# Swap by swap: a nanobody against a PH domain-containing protein

The target is a PH domain-containing protein from Inquilinus limosus MP06.

Target sequence, possibly one domain of the protein: MPDFKHTPEQARAAWVAALRSDAYQQSQGALRDVNYHTEKSSFCCLGVACDVFLKLEGRGEWDCDDYFVVGDYDSSTALPDPVAEWLGLSSSLGRLTEEIDYNSIRVARDLTDLNDSAKYSFGDIADLIEGGKVALSHIPARNQ

Starting nanobody, numbered sequentially like the target: EVQLVESGGGLVQAGGSLRLSCVASGITKSIDFMAWYRQPPGNERDWVATIIEKYTAYADSVKGRFTVSRDNAKNTLYLQMNSLEPEDTATYYCWDLFYDIWGQGTLVTVSS

In silico complex, binder last:
Amino acid sequence: MPDFKHTPEQARAAWVAALRSDAYQQSQGALRDVNYHTEKSSFCCLGVACDVFLKLEGRGEWDCDDYFVVGDYDSSTALPDPVAEWLGLSSSLGRLTEEIDYNSIRVARDLTDLNDSAKYSFGDIADLIEGGKVALSHIPARNQ
Amino acid sequence: EVQLVESGGGLVQAGGSLRLSCVASGITKSIDFMAWYRQPPGNERDWVATIIEKYTAYADSVKGRFTVSRDNAKNTLYLQMNSLEPEDTATYYCWDLFYDIWGQGTLVTVSS
Repeated sequence: MPDFKHTPEQARAAWVAALRSDAYQQSQGALRDVNYHTEKSSFCCLGVACDVFLKLEGRGEWDCDDYFVVGDYDSSTALPDPVAEWLGLSSSLGRLTEEIDYNSIRVARDLTDLNDSAKYSFGDIADLIEGGKVALSHIPARNQ
Repeated sequence: EVQLVESGGGLVQAGGSLRLSCVASGITKSIDFMAWYRQPPGNERDWVATIIEKYTAYADSVKGRFTVSRDNAKNTLYLQMNSLEPEDTATYYCWDLFYDIWGQGTLVTVSS
């Protein structure tokens, strides 16, 4: 698993670029939804990350139920652990460094909240990732 | 609606250099997220290099010898290949990740 072709910084840059592109149609809830009638795919923001992982690393696959599968890990709603590791994220849901209020009584704590409930666009989400608002993995220094 | 056309391949002796070009047309968006792959004779396509906006990544087998660059004004991606080895013999393809479009390829043959 840890023999990735790209560093976490490069992986996040690719994810941001993909979110800002016209290549992915946004949806909510699942990582990927395939419209049965048109056969077109749509993705939540984490689903875009999975698809970018597949393309850049040549690993993983979408199964027939729209789970993203990497080795023994799979998910239909959150990042499989290898994808979160590849991105350098502390959480498979894209936990935010600070909560974001998006109406008078609701807060978002992770990217799934932003994508699904707060209805942030992919552009808004890309700005947050690039701006350092998504919590990254931290390995505490043992000598501190 | 995006087309990719590679060029610049040919026959070169070991130790030599070539510069490949990949011209993108059809869509006017920038070529921000591209890759080079190569297919040696009788083998599968292997990843060579990726360019994503301002950063690049390379396969271990080509690091220090190959350099990816681009010219946005010409909508062209380049692969500068130095210190070529016979093992670099392959058909080289460019790939647009966002639209999942491949070029037709350009053959590079490195003689010993």

All structures and binding outcomes here come from computation, and none has been measured.

## Round 1: I52Y+L97N

With I52Y in CDR2 and L97N in CDR3, the nanobody is predicted to bind far more weakly. Originally, binder I52 rests against target A13, A14 and L56, while binder L97 meets target K55 and L56. The variant cannot be placed reliably, so its contacts are unknown. Extra bulk or polarity may disrupt this largely nonpolar patch, but neither swap can be blamed alone. The starting sequence remains the working design.

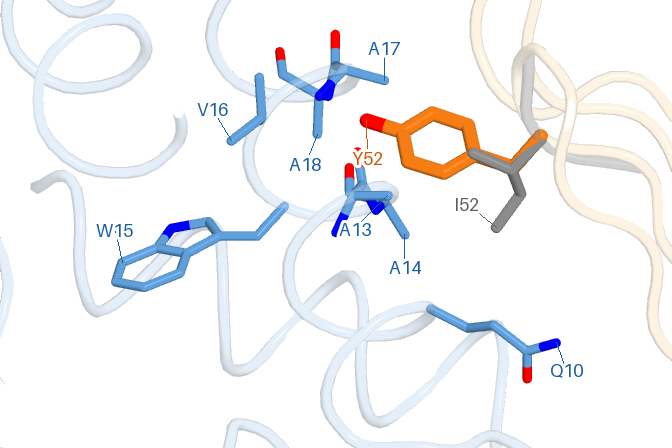
Binder I52Y, overlaid on the earlier pose, with the old side chain gray, the new one orange and target residues including Q10, A13 and A14 blue. Each close-up shows one of several predicted models, with close polar atoms joined by dashes; the text counts only contacts that most of the models share.

## Round 2: I52G

Computed binding goes down with I52G, and the swap is dropped. Glycine has no side chain to reach target A13, A14 and L56, and it makes no lasting contact. The likely cost is the nonpolar surface that isoleucine buries, perhaps along with a floppier loop.

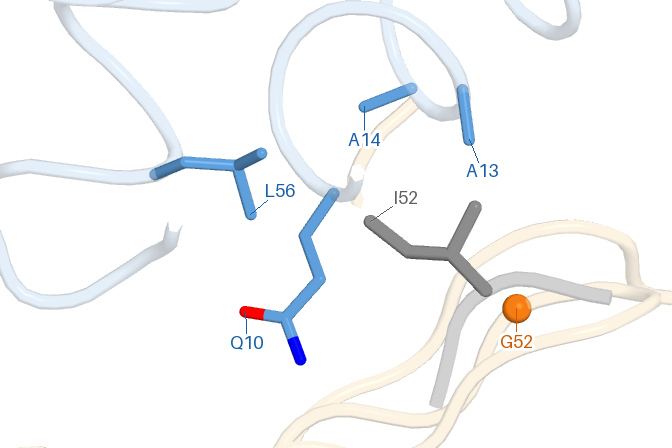
Binder I52G beside target Q10, A13, A14 and L56.

## Round 3: F98I

The CDR3 swap F98I ranks higher and enters the working design. Phenylalanine spreads across target A17, A18, S21 and A23. Isoleucine keeps to the helical A17 and A18 and adds a backbone hydrogen bond to target K55. Meanwhile, binder Y99 gains a hydrogen bond to target D22, against which binder K29 stops packing. The smaller side chain may let the loop settle more comfortably, even though it touches less of the target itself.

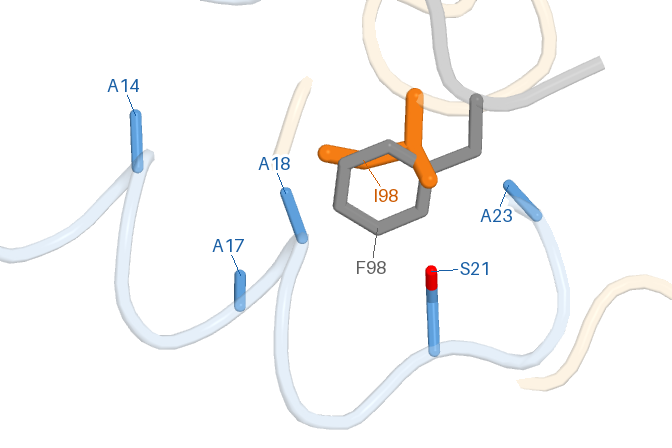
Binder F98I with target A14, A17, A18, S21 and A23.

## Round 4: Y55D+A57S

Together, Y55D and A57S leave computed binding about level, so the pair is not kept. Binder Y55 lies along target E9, Q10 and A13, whereas the shorter aspartate reaches only Q10. Serine at binder position 57 turns a glancing contact into a hydrogen bond with target Q10.

Elsewhere, binder Y99 and D100 gain packing against target D22 and K55, respectively. However, binder I52 leaves target A13 and A14, and binder T56 loses its backbone hydrogen bond to target Q10. Gains and losses plausibly cancel.

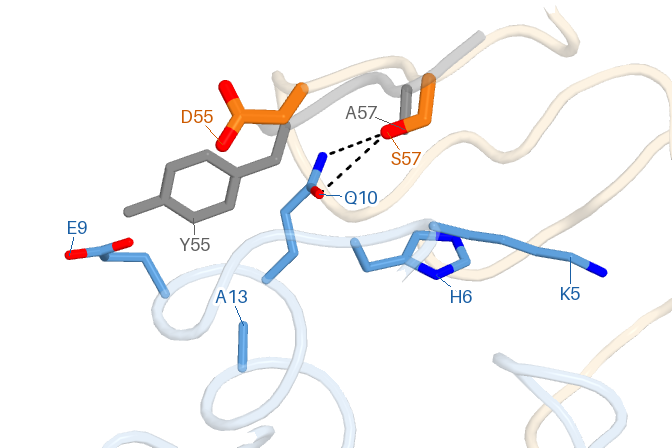
Binder Y55D+A57S near target K5, H6, E9, Q10 and A13.

## Round 5: T50N

T50N, in CDR2, is expected to hurt greatly, and threonine stays. Binder T50 both hydrogen-bonds to target H6 and fits closely against it. Asparagine preserves the bond but loses the fit. Binder I98 also loses target A17, while binder F33 gains target A13. A polar group alone seems insufficient here, perhaps because asparagine lacks threonine's methyl group and compact shape.

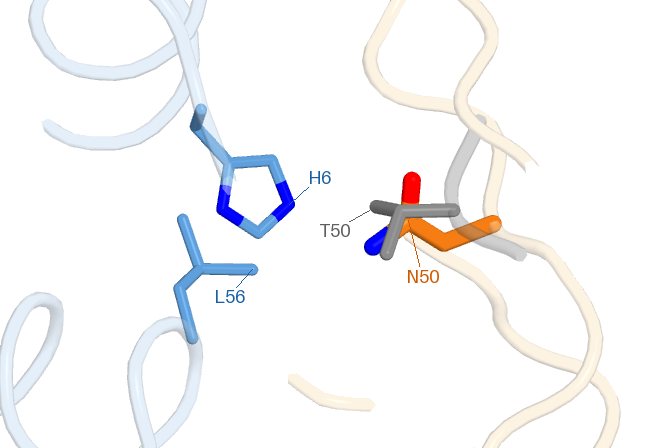
Binder T50N with target H6 and L56.

## Round 6: Y55D+L97I

The variant carrying Y55D and L97I is predicted to bind more tightly, and both swaps join F98I in the working design. Binder D55 again touches only target Q10. Binder I97 retains leucine's backbone hydrogen bond to target K55 and its contact with target L56, and now also leans against that lysine. Binder D100 gains target K55 and binder F33 gains target A13, while binder I52 lets go of target A13 and A14.

Isoleucine branches closer to the backbone than leucine, which may suit this helical surface. Still, neither swap has been tried alone, so the gain belongs to the pair.

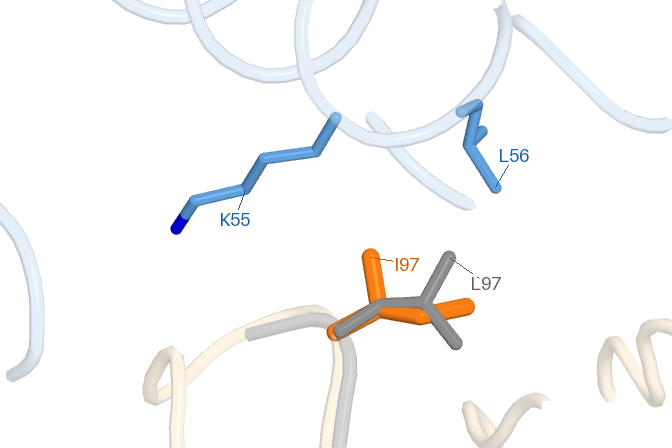
Binder L97I next to target K55 and L56.

## Round 7: D55S+Y99L

D55S+Y99L ranks about the same as the working design and is not carried forward. Binder S55 stays against target Q10 and adds a hydrogen bond to it. Binder L99 gives up tyrosine's hydrogen bond to target D22 and its packing against D22 and A23. The backbone bonds from binder I97 and I98 to target K55 also disappear. Either the serine compensates, or these lost contacts contribute less than their appearance suggests.

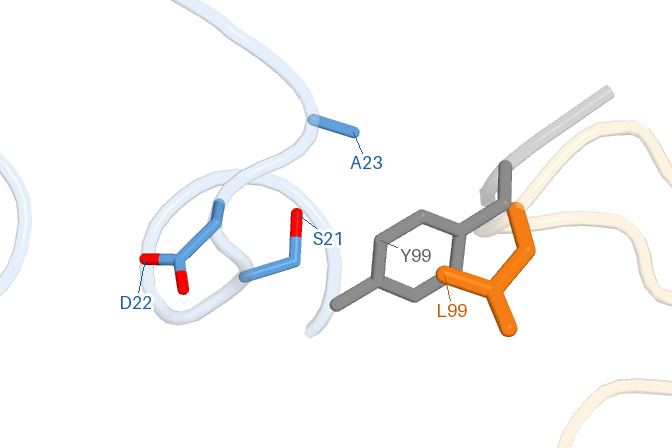
Binder Y99L with target S21, D22 and A23.

## Round 8: I97F

Computed binding goes up with I97F, which becomes part of the working design. Phenylalanine keeps the backbone hydrogen bond to target K55 and the contact with target L56, but no longer packs against the lysine. Binder F33 loses target A13 and A14, and binder I98 loses its backbone bond to target K55. These contact changes do not explain the improvement. One possibility is that a broad, rigid ring covers the nonpolar surface around target L56 more effectively.

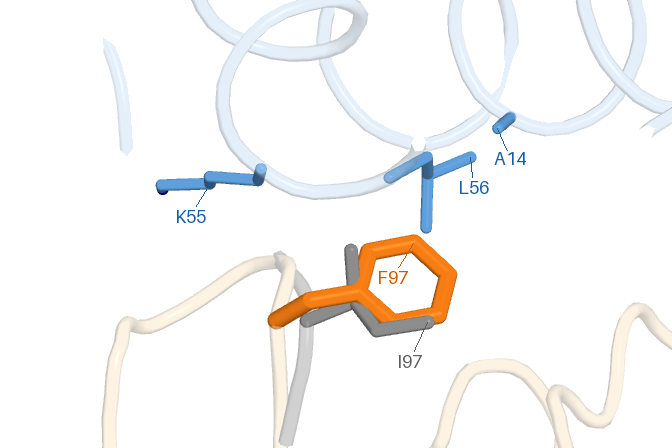
Binder I97F beside target A14, K55 and L56.

## Round 9: Y99H+D100G

The neighbouring CDR3 swaps Y99H and D100G rank far lower, and both are discarded. Binder Y99 hydrogen-bonds to target D22 and lies against D22 and A23, whereas histidine only grazes target A23 and K55. Binder D100 sits against target K55, which glycine hardly reaches.

Since Y99 was replaced at little apparent cost in round 7, suspicion falls on losing the aspartate or adding glycine's flexibility. Both rounds involve paired swaps, however, so histidine could also be responsible.

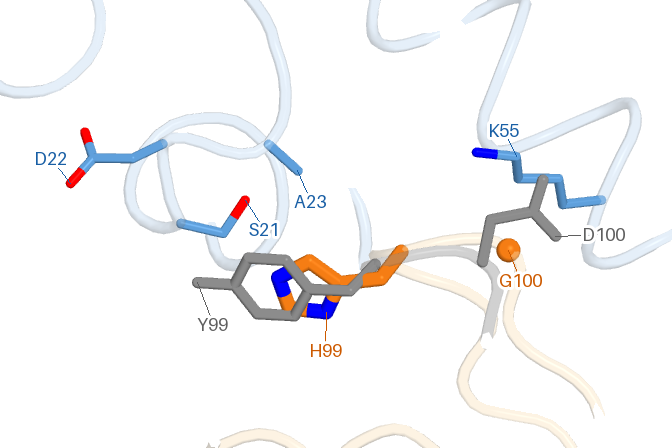
Binder Y99H+D100G near target S21, D22, A23 and K55.

## Round 10: I52Y

On its own, I52Y is predicted to make the nanobody bind much more weakly, so isoleucine remains. In the working design, binder I52 touches target Q10. Tyrosine keeps that contact and adds both packing and a hydrogen bond with target H6, while binder F33 regains target A13 and A14.

Yet binder T50 loses its close fit against target H6, as happened at that position in round 5. The large ring may be crowding a more valuable interaction. A new hydrogen bond has to be weighed against whatever it displaces.

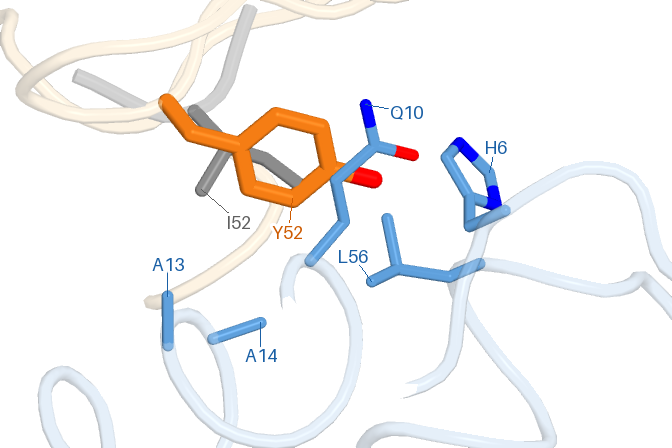
Binder I52Y among target H6, Q10, A13, A14 and L56.

## Round 11: T50V

T50V sends computed binding sharply down and is not kept. Valine has nearly threonine's shape, with a methyl in place of the hydroxyl. It still rests against target H6, but the hydrogen bond is gone, and binder W47 loses its contact with H6 too. This complements round 5: asparagine keeps the bond, valine keeps the packing, and both fare poorly. The site appears to need the two together.

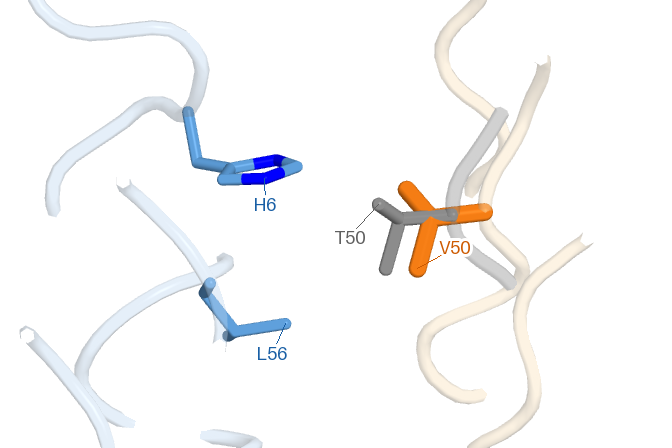
Binder T50V with target H6 and L56.

## Round 12: F97W

F97W is expected to make little difference, and the working design retains phenylalanine. Tryptophan preserves the backbone bond to target K55 and the contact with target L56, and extends to target A14. Binder I52 also reaches A14, while binder I98 recovers its backbone bond to target K55 but loses target A18. There seems to be room for a larger aromatic ring, with no net reward for filling it.

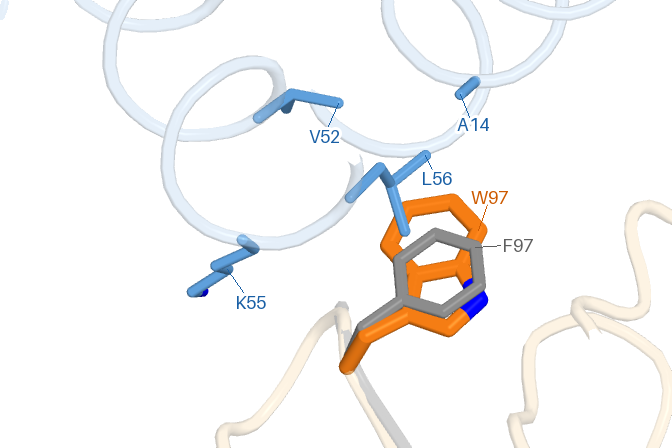
Binder F97W near target A14, V52, K55 and L56.

## Round 13: D100R

With D100R the design ranks much lower, so the aspartate is kept. Binder D100 lies against target K55, but the arginine variant yields no trustworthy arrangement of the complex to inspect. Replacing a negative side chain with a long positive one beside a lysine could cause repulsion, crowding or both.

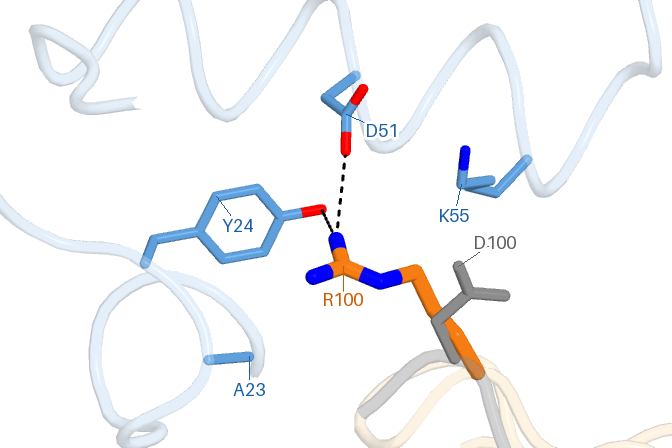
Binder D100R with target A23, Y24, D51 and K55.

## Round 14: F97L

Restoring the original leucine through F97L is expected to hurt substantially, and F97 stays. Both side chains touch target L56, and the backbone hydrogen bond to target K55 survives. Binder Y99 loses packing against target D22, while binder F33 regains target A14 and binder I98 its backbone bond to target K55.

Such mixed changes do not account for so large a drop. Taken with rounds 8 and 12, though, the result suggests that this position prefers an aromatic ring to a smaller aliphatic side chain.

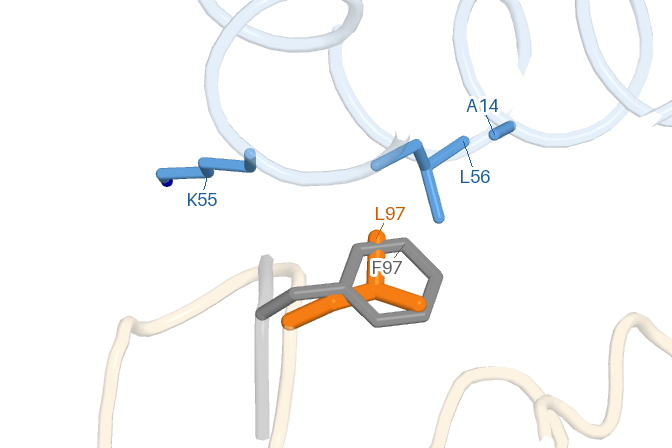
Binder F97L beside target A14, K55 and L56.

## Round 15: D100F

The D100F variant is predicted to bind far more weakly and is set aside. Phenylalanine replaces the aspartate next to target K55, and the modelled complex becomes too uncertain to assign contacts. Because phenylalanine is uncharged, repulsion cannot explain every result here. Arginine, phenylalanine and the glycine of round 9 all remove a short acidic side chain, which may be what this spot favors.

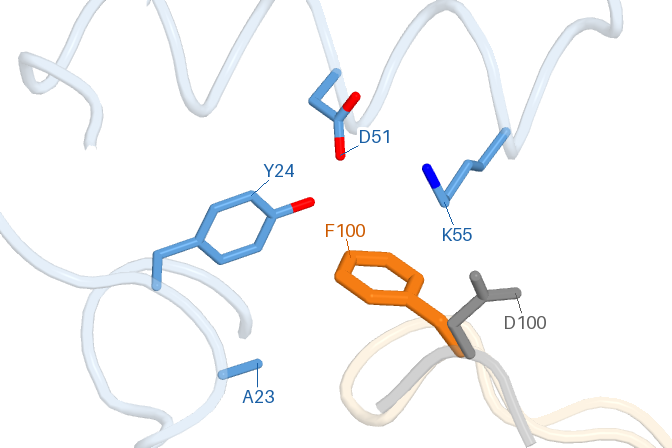
Binder D100F with target A23, Y24, D51 and K55.

## What this target wants from a binder

The best design overall is the working design from round 8, carrying Y55D+L97F+F98I relative to the start. It ranks far higher than the starting nanobody, and its interface is predicted with confidence.

Final sequence: EVQLVESGGGLVQAGGSLRLSCVASGITKSIDFMAWYRQPPGNERDWVATIIEKDTAYADSVKGRFTVSRDNAKNTLYLQMNSLEPEDTATYYCWDFIYDIWGQGTLVTVSS

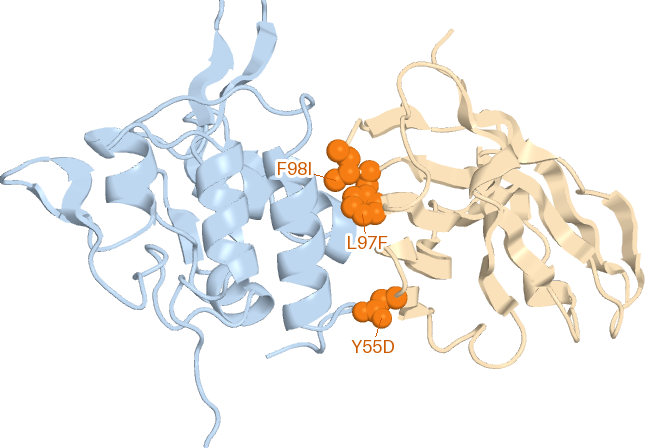
The whole final complex, with the target pale blue, the binder pale orange and the side chains of Y55D, L97F and F98I as orange spheres.

In CDR3, the predictions favor nonpolar side chains matched to the target's helical surfaces. Binder position 97 does best with an aromatic ring against target L56, alongside a backbone hydrogen bond to target K55. Position 98 prefers isoleucine to phenylalanine over target A17 and A18. Position 100 favors aspartate beside target K55, which binder W95 also contacts.

In CDR2, they favor threonine at position 50, offering target H6 both a hydrogen bond and a close fit, and a medium-sized nonpolar isoleucine at position 52 by target Q10. Binder D55, also at Q10, and binder Y99, at target D22 and A23, appear more tolerant, though the evidence comes only from paired swaps. Binder F33 on target A17 and binder W47 on target K5 and H6 complete the interface, but like W95 they remain untested.

The predictions argue against glycine or tyrosine at binder position 52, keeping only half of threonine's chemistry at 50, returning to leucine at 97, and placing a bulky or positive side chain at 100. Added contacts alone are a poor guide to computed binding on this surface, so each swap should also be judged by what it does to its neighbours.